Biochemist: The target is a VRR-NUC domain-containing protein from Mitsuokella: MNKLESYMERNLGMVLDEWGCLYLKFVSPGHAGVPDRMILTPGGHVVFVELKQEGKKLRPLQVYWQKTLRRRHFAAFVVSDKDSARKCLGYVNEVLRQEEDAVEKERLDRYDF

The starting design is an 89-residue minibinder: SMSAKETARKARRLSRKLSKDLKKFSRMKRNGERVSWKDKVELANKYFDIFFLIAEQLENNKDPEERKEFRKLQKELKKLAKMLKPVLR

Structure prediction before any mutation:
């Protein structure tokens, strides 16, 4: 992983950690090209992230896994620049907002007066 | 494309704006107010806008004096990160 990818990983991890997510390395021996990272939200959602230096293309197996995960209805992102970072963070943020709304609804339903 | 001088000016302007926002939200949190998820993502986006401006220059700019300026800006961004963390929490 080059310096920029390392720095980007650390800064993404800082934001996601403060939002209450787990930001974990994803390794599947025997499955080359799986995304570098998983984001696990407090409400049980999983978001896959491939970190890439701007201007670098995904390898064929990385493309395969992005498509395969999306076909299985998992969110999967490639983060390489400000626009792709905004898309990924925006998606995770919306999931977290929806999870918080769902928890608040459950609390209100428990207080039956 | 923007020159290094223009990029540094933009990074400083955005950093000053983010600093002002972080001071506002920090006061809100001290007062017991919640920071909305919309505001959390906007703060994170502004942080990353500055991050990518600086990182691009540190990766691609070979002029020692210009690189020194962007290392100083990176140091200021680290200060902003310290202010950002409790606001995102």
């Amino acid at each position: 992983m080059n310096k920029l990818e390392s720095y980007m990983e650390r800064n993404l991890g800082m934001v996601l950690d403060e939002w209450g997510c787990l930001y974990l390395k994803f390794v599947s021996p025997g499955h080359a090209g799986v995304p570098d990272r998983m984001i696990l939200t407090p409400g049980g959602h999983v978001v896959f992230v491939e970190l890439k230096q701007e201007g670098k293309k995904l390898r064929p197996l990385q493309v395969y896994w992005q498509k395969t995960l999306r076909r299985r209805h998992f969110a999967a992102f490639v983060v390489s620049d400000k626009d792709s970072a905004r898309k990924c963070l925006g998606y995770v943020n919306e999931v977290l907002r929806q999870e918080e709304d769902a928890v608040e609804k459950e609390r209100l339903d428990r207080y039956d007066f | 494309s923007m020159s290094a001088k223009e990029t540094a000016r933009k990074a400083r302007r955005l950093s000053r704006k983010l600093s002002k926002d972080l001071k506002k939200f920090s006061r809100m949190k001290r007062n017991g107010e919640r920071v909305s998820w919309k505001d959390k993502v906007e703060l994170a986006n502004k942080y990353f806008d500055i991050f990518f401006l600086i990182a691009e220059q540190l990766e691609n700019n070979k002029d020692p004096e210009e690189r020194k300026e962007f290392r100083k800006l990176q140091k200021e961004l680290k200060k902003l990160a310290k202010m950002l963390k409790p606001v995102l929490r």

Where do they meet?

Structural biologist: On a mostly helical target surface, where hydrophobic Met8, Leu12, Val15, Trp19 and Leu89 lie among polar residues such as Asn11, Glu18 and Arg86. The binder's second helix makes most of the contacts, helped by its C-terminal end. Every structure and binding effect here comes from computation, not experiment.

Biochemist: The first round makes N45R, F48M and F51L. Which binds more tightly, variant or starting design?

Structural biologist: The starting design, by a wide predicted margin. Binder Phe48 and Phe51 lay against the target's Tyr7 to Leu12 stretch, and Asn45 against its Arg86. Lost aromatic packing or charge repulsion could matter, but the variant has no reliable pose to inspect.

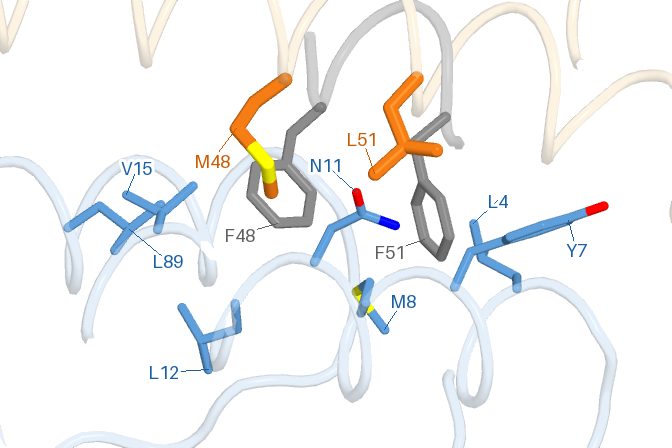
F48M and F51L near target Tyr7, Met8, Asn11 and Leu12, with old side chains gray, new ones orange and target residues blue. Each close-up shows one of several predicted models, with close polar atoms joined by dashes; the text goes by what most predictions agree on, which may be fewer bonds.

Biochemist: Do F48T, F52Y and R89H raise binding?

Structural biologist: No, they lower it sharply in the prediction, leaving placement uncertain. Threonine offers less to target Leu12 and Leu89, tyrosine brings a hydroxyl toward the patch around Met8 and Ala85, and histidine is a poor substitute in the salt bridge to Glu18. Any could be responsible.

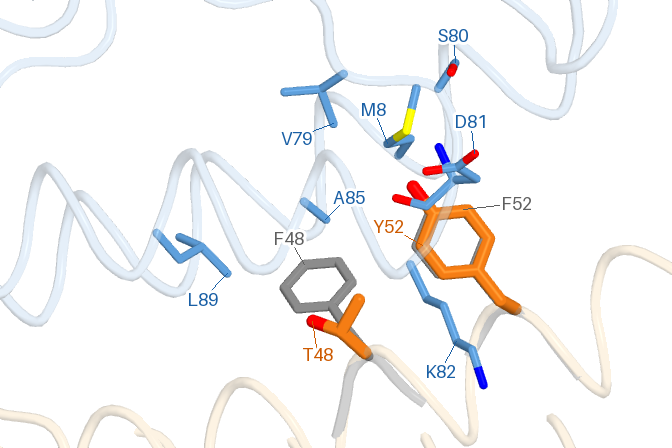
F52Y and F48T, laid onto the parent's pose, near target Met8, Lys82, Ala85 and Leu89.

Biochemist: Is the variant with F51L, L77F and K78E a weaker or stronger partner?

Structural biologist: Stronger, the prediction says, so it becomes the parent. Leu51 keeps target Tyr7 and Asn11 but releases Met8, while binder Phe52 and Ala55 gain target Leu4. Binder Glu59 trades its hydrogen bond to Gln53 for contact with Asn2. Positions 77 and 78 make no lasting contact, so leucine may let the helix settle better, though it isn't tested alone.

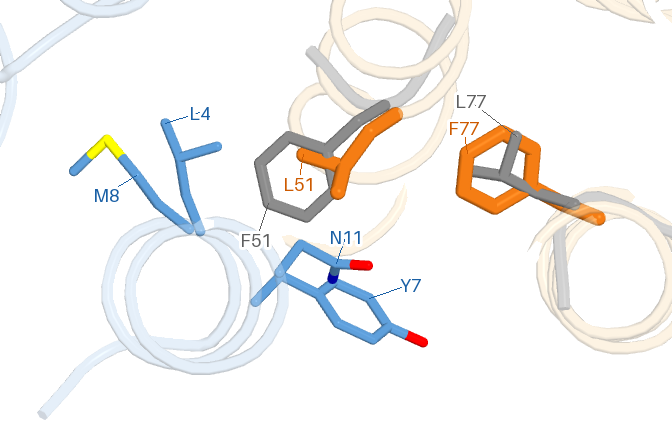
F51L and L77F with target Leu4, Tyr7, Met8 and Asn11.

Biochemist: If F48S and R67Y were made, would binding suffer?

Structural biologist: Yes, badly, by the prediction, and no dependable pose remains. Binder Arg67 had no regular target contact, so the likelier cause is serine failing to fill Phe48's place against target Asn11, Leu12 and Leu89.

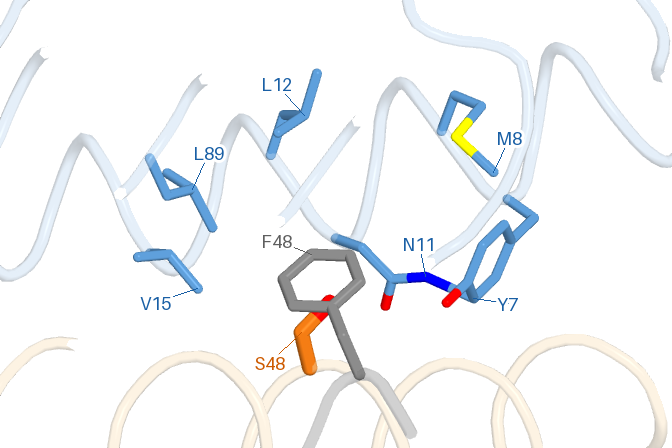
F48S near target Asn11, Leu12 and Leu89.

Biochemist: Compare V41L plus E56Y with the parent. Which holds tighter?

Structural biologist: The variant is predicted to, and both replacements carry forward. Val41 touched target Trp19 and Asn93; the longer leucine keeps Asn93 and reaches Leu89 and Gly90 instead of Trp19. Filling space beside that glycine plausibly helps, although Tyr56, with no steady contact, could contribute indirectly.

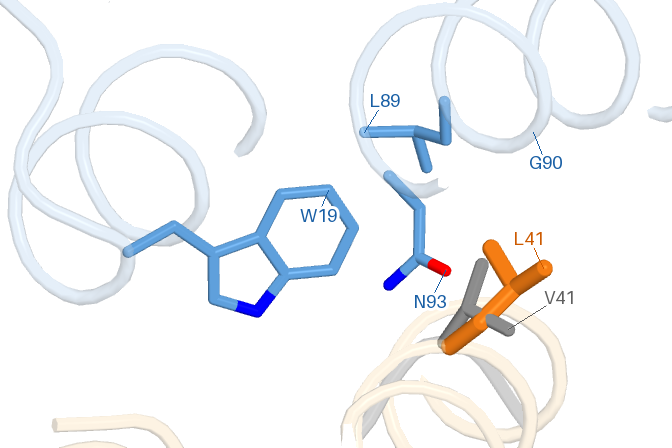
V41L among target Trp19, Leu89, Gly90 and Asn93.

Biochemist: Do T7K, K17E and N45K improve binding?

Structural biologist: No, predicted binding is about flat, and the parent stays. Binder positions 7 and 17 lie away from the interface. Lys45 touches target Arg86 as asparagine did, now with like charges close together, and binder Glu59 gains target Lys3. Any repulsion seems small or offset.

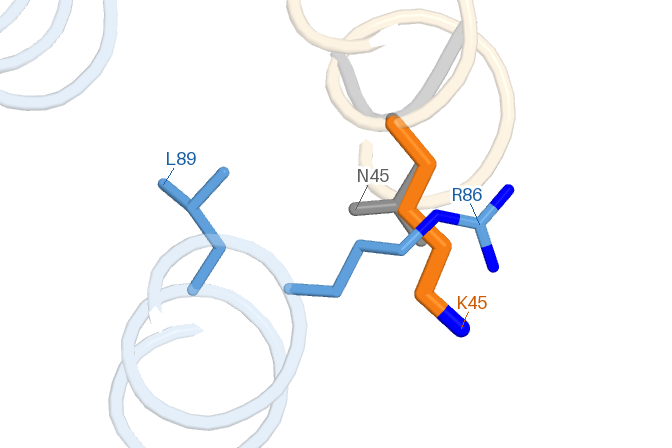
N45K beside target Arg86 and Leu89.

Biochemist: Weaker or stronger with W37S, L41I and Y47L?

Structural biologist: Much weaker, it appears from the modelling, with no trustworthy pose. Binder Trp37 spanned target Trp19, Asn93, Leu96 and Arg97 and hydrogen-bonded to Glu100, which tiny serine can hardly match. Leucine also cannot make Tyr47's hydrogen bond to target Asn11, and isoleucine reshapes position 41, so the causes are entangled.

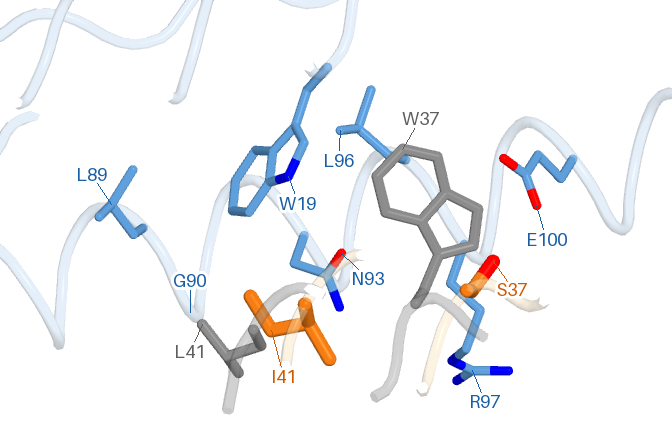
W37S and L41I near target Trp19, Asn93, Leu96 and Glu100.

Biochemist: Would L51Q, F52L and L88P hurt binding?

Structural biologist: Yes, a large loss is predicted, and the binder shifts. Gln51 loses target Tyr7. Leu52 keeps Met8 and Lys82 but gives up Leu4, Asp81 and Ala85. Pro88 leaves Val15 and may disturb the binder's helix end. New contacts with target Trp19 and Met8 apparently don't compensate.

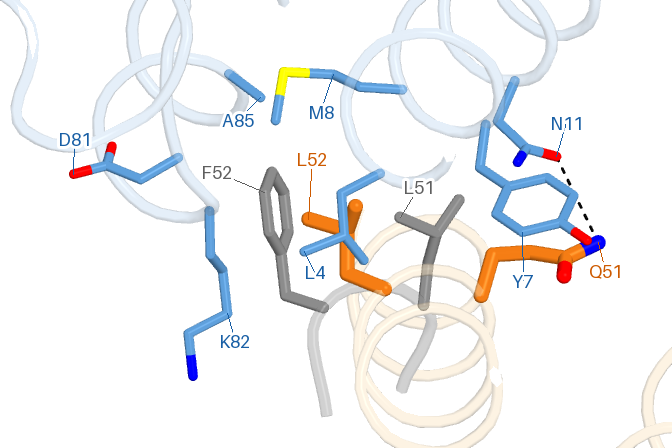
F52L and L51Q with target Leu4, Tyr7, Met8, Lys82 and Ala85.

Biochemist: Which binds better, the parent or the variant with L51R, L84Y and K85N?

Structural biologist: The parent, by far, in the prediction. Arg51 adds a hydrogen bond to target Asn11 and Tyr84 reaches Val15 and Glu18, but Asn85 loses Met14 and binder Leu88 loses Val15. The contacts don't clearly explain so large a drop; placing a charge beside hydrophobic surface may be costly.

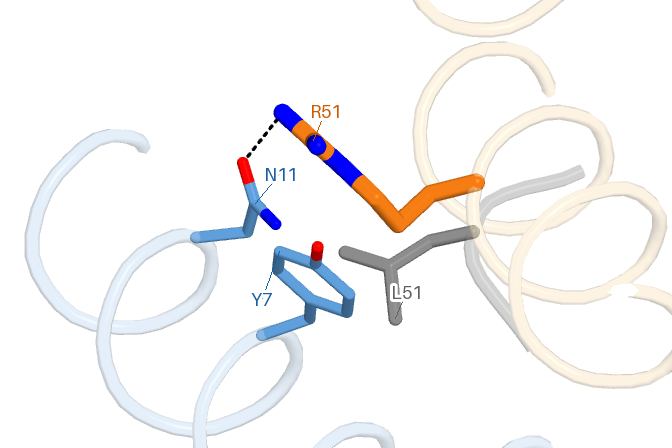
L51R beside target Tyr7 and Asn11.

Biochemist: Do N45Y, Y47L and F52R strengthen binding?

Structural biologist: No, computed binding falls steeply and the pose is unresolved. Arginine puts a positive charge where Phe52 lay against target Met8 and Lys82, leucine drops the hydrogen-bonding group facing Asn11, and tyrosine adds bulk by Arg86. Their effects can't be separated.

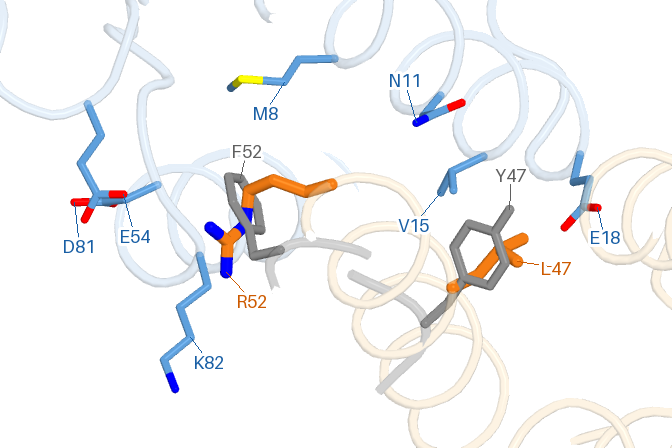
F52R and Y47L near target Met8, Asn11, Asp81 and Lys82.

Biochemist: Do W37L, K40F and D49E make a weaker or stronger partner?

Structural biologist: A far weaker one is predicted, without a credible placement. Leucine lacks Trp37's broad ring and its hydrogen-bond donor for target Glu100. The other replacements alter Lys40's contact with target Trp19 and Asp49's salt bridge to Arg86, so they may share the blame.

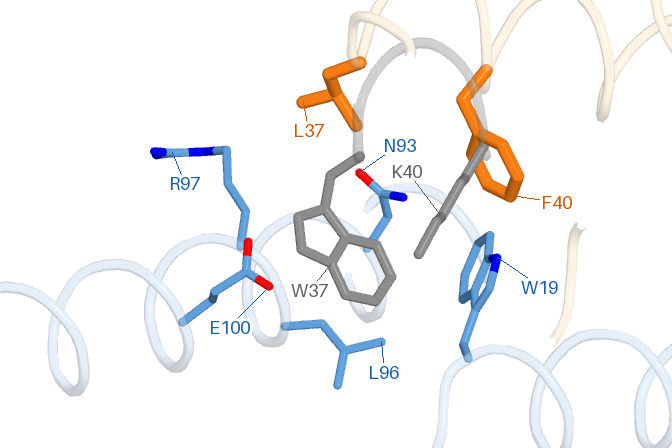
W37L and K40F, laid onto the parent's pose, near target Trp19, Asn93 and Glu100.

Biochemist: Would binding suffer with L41V, L51Y and Y56E?

Structural biologist: Yes, severely, the prediction says, and the pose becomes uncertain. Val41 and Glu56 merely restore the round three design, which did dock, so that points to Tyr51. Phenylalanine docked there too, suggesting the added hydroxyl fits poorly near target Tyr7 and Asn11.

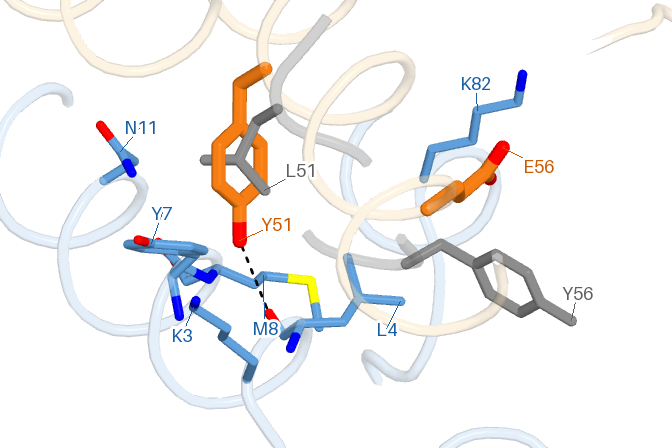
L51Y and Y56E near target Leu4, Tyr7, Met8 and Asn11.

Biochemist: Set T7K, E59I and L88I against the parent. Which binds more tightly?

Structural biologist: The variant, as predicted, and it becomes the parent. Glu59 only grazed the target, whereas Ile59 rests on Lys3 and Leu4. Ile88 keeps Val15 and adds Glu18 and Trp19. Target Tyr7 now meets binder Leu58 instead of Phe77. With Lys7 away from the interface, added hydrophobic packing at both edges is the likely gain.

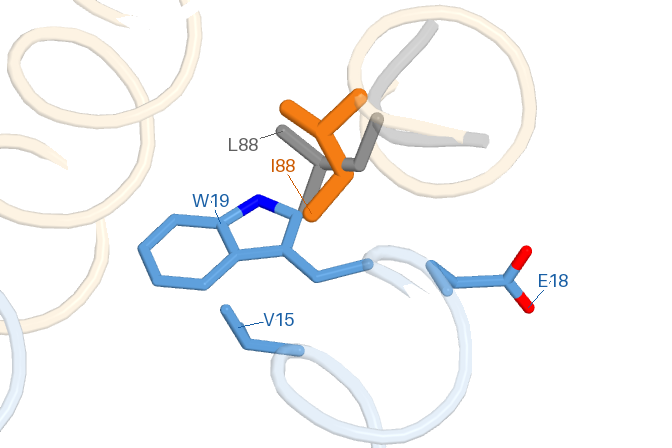
L88I against target Val15, Glu18 and Trp19.

Biochemist: Do Y47Q and L51V raise binding?

Structural biologist: No, predicted binding drops greatly. Gln47 keeps the hydrogen bond to target Asn11 but loses the ring's packing on Asn11 and Met14. Val51 retains leucine's partners, yet binder Leu58, Lys85 and Ile88 lose target Tyr7, Met14 and Val15, respectively. Despite some new contacts, the hydrogen bond seems insufficient with these smaller side chains.

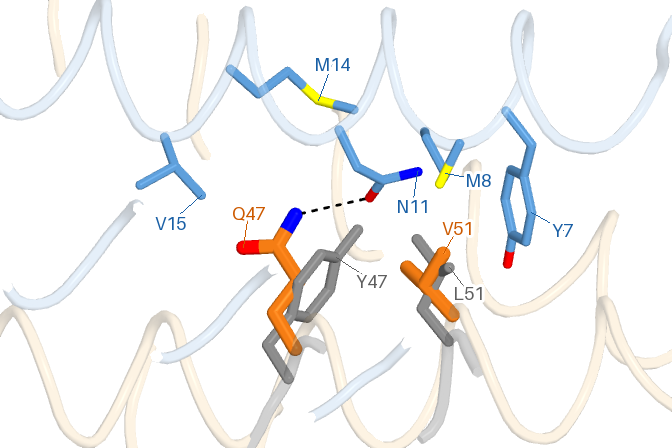
L51V and Y47Q with target Tyr7, Asn11 and Met14.

Biochemist: Weaker or stronger with A44S, F52L and R89S?

Structural biologist: Weaker, according to the prediction. Ser44 only brushes target Trp19, where alanine packed. Leu52 keeps Met8 and Lys82 but loses Ser80, Asp81 and Ala85, and Ser89 touches Glu18 without arginine's salt bridge. Each loss could contribute.

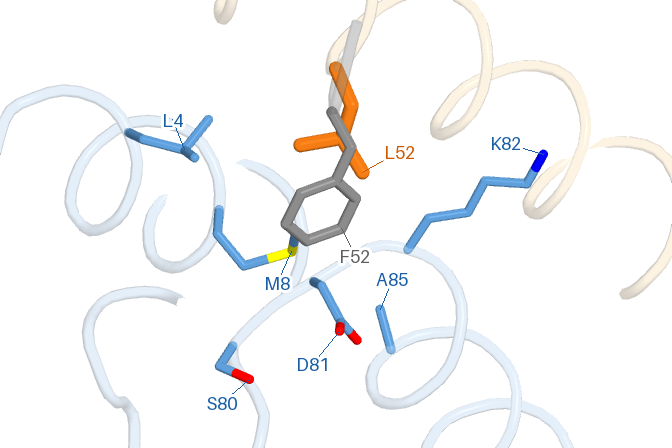
F52L with target Met8, Ser80, Asp81, Lys82 and Ala85.

Biochemist: If W37F and F48G were made, would binding suffer?

Structural biologist: Yes, heavily in the prediction, with no convincing pose. Phenylalanine cannot donate Trp37's hydrogen bond to target Glu100. Glycine removes the side chain facing target Leu12 and Leu89 and may loosen the helix.

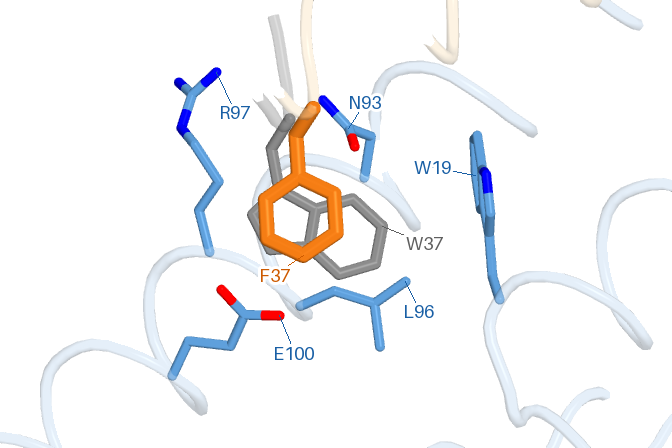
W37F near target Trp19, Asn93, Leu96, Arg97 and Glu100.

Biochemist: Which design is best overall?

Structural biologist: The round thirteen design, with a confidently modelled interface and far better predicted binding than the start. It carries T7K, V41L, F51L, E56Y, E59I, L77F, K78E and L88I: SMSAKEKARKARRLSRKLSKDLKKFSRMKRNGERVSWKDKLELANKYFDILFLIAYQLINNKDPEERKEFRKLQKEFEKLAKMLKPVIR

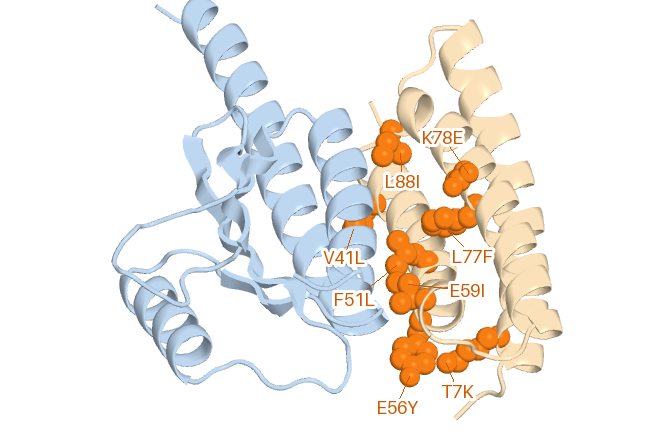
The final complex, target pale blue and binder pale orange, with side chains that differ from the start as orange spheres.

Biochemist: So what does this target want from a binder?

Structural biologist: The predictions favor an aromatic core: binder Trp37 across target Trp19 and Asn93 to Glu100, Tyr47 on Asn11 and Met14, Phe48 on Leu12 and Leu89, and Phe52 between Met8 and Ala85. Around it they favor aliphatic side chains, with leucine at 41 and 51 and isoleucine at 59 and 88. The best design also keeps salt bridges from binder Arg34, Asp49 and Arg89 to target Glu100, Arg86 and Glu18, respectively.

They argue against shrinking those aromatics or making them more polar, against tyrosine, glutamine, arginine or valine at 51, and against proline at 88. Since replacements always came in groups, these preferences for individual positions remain inferences.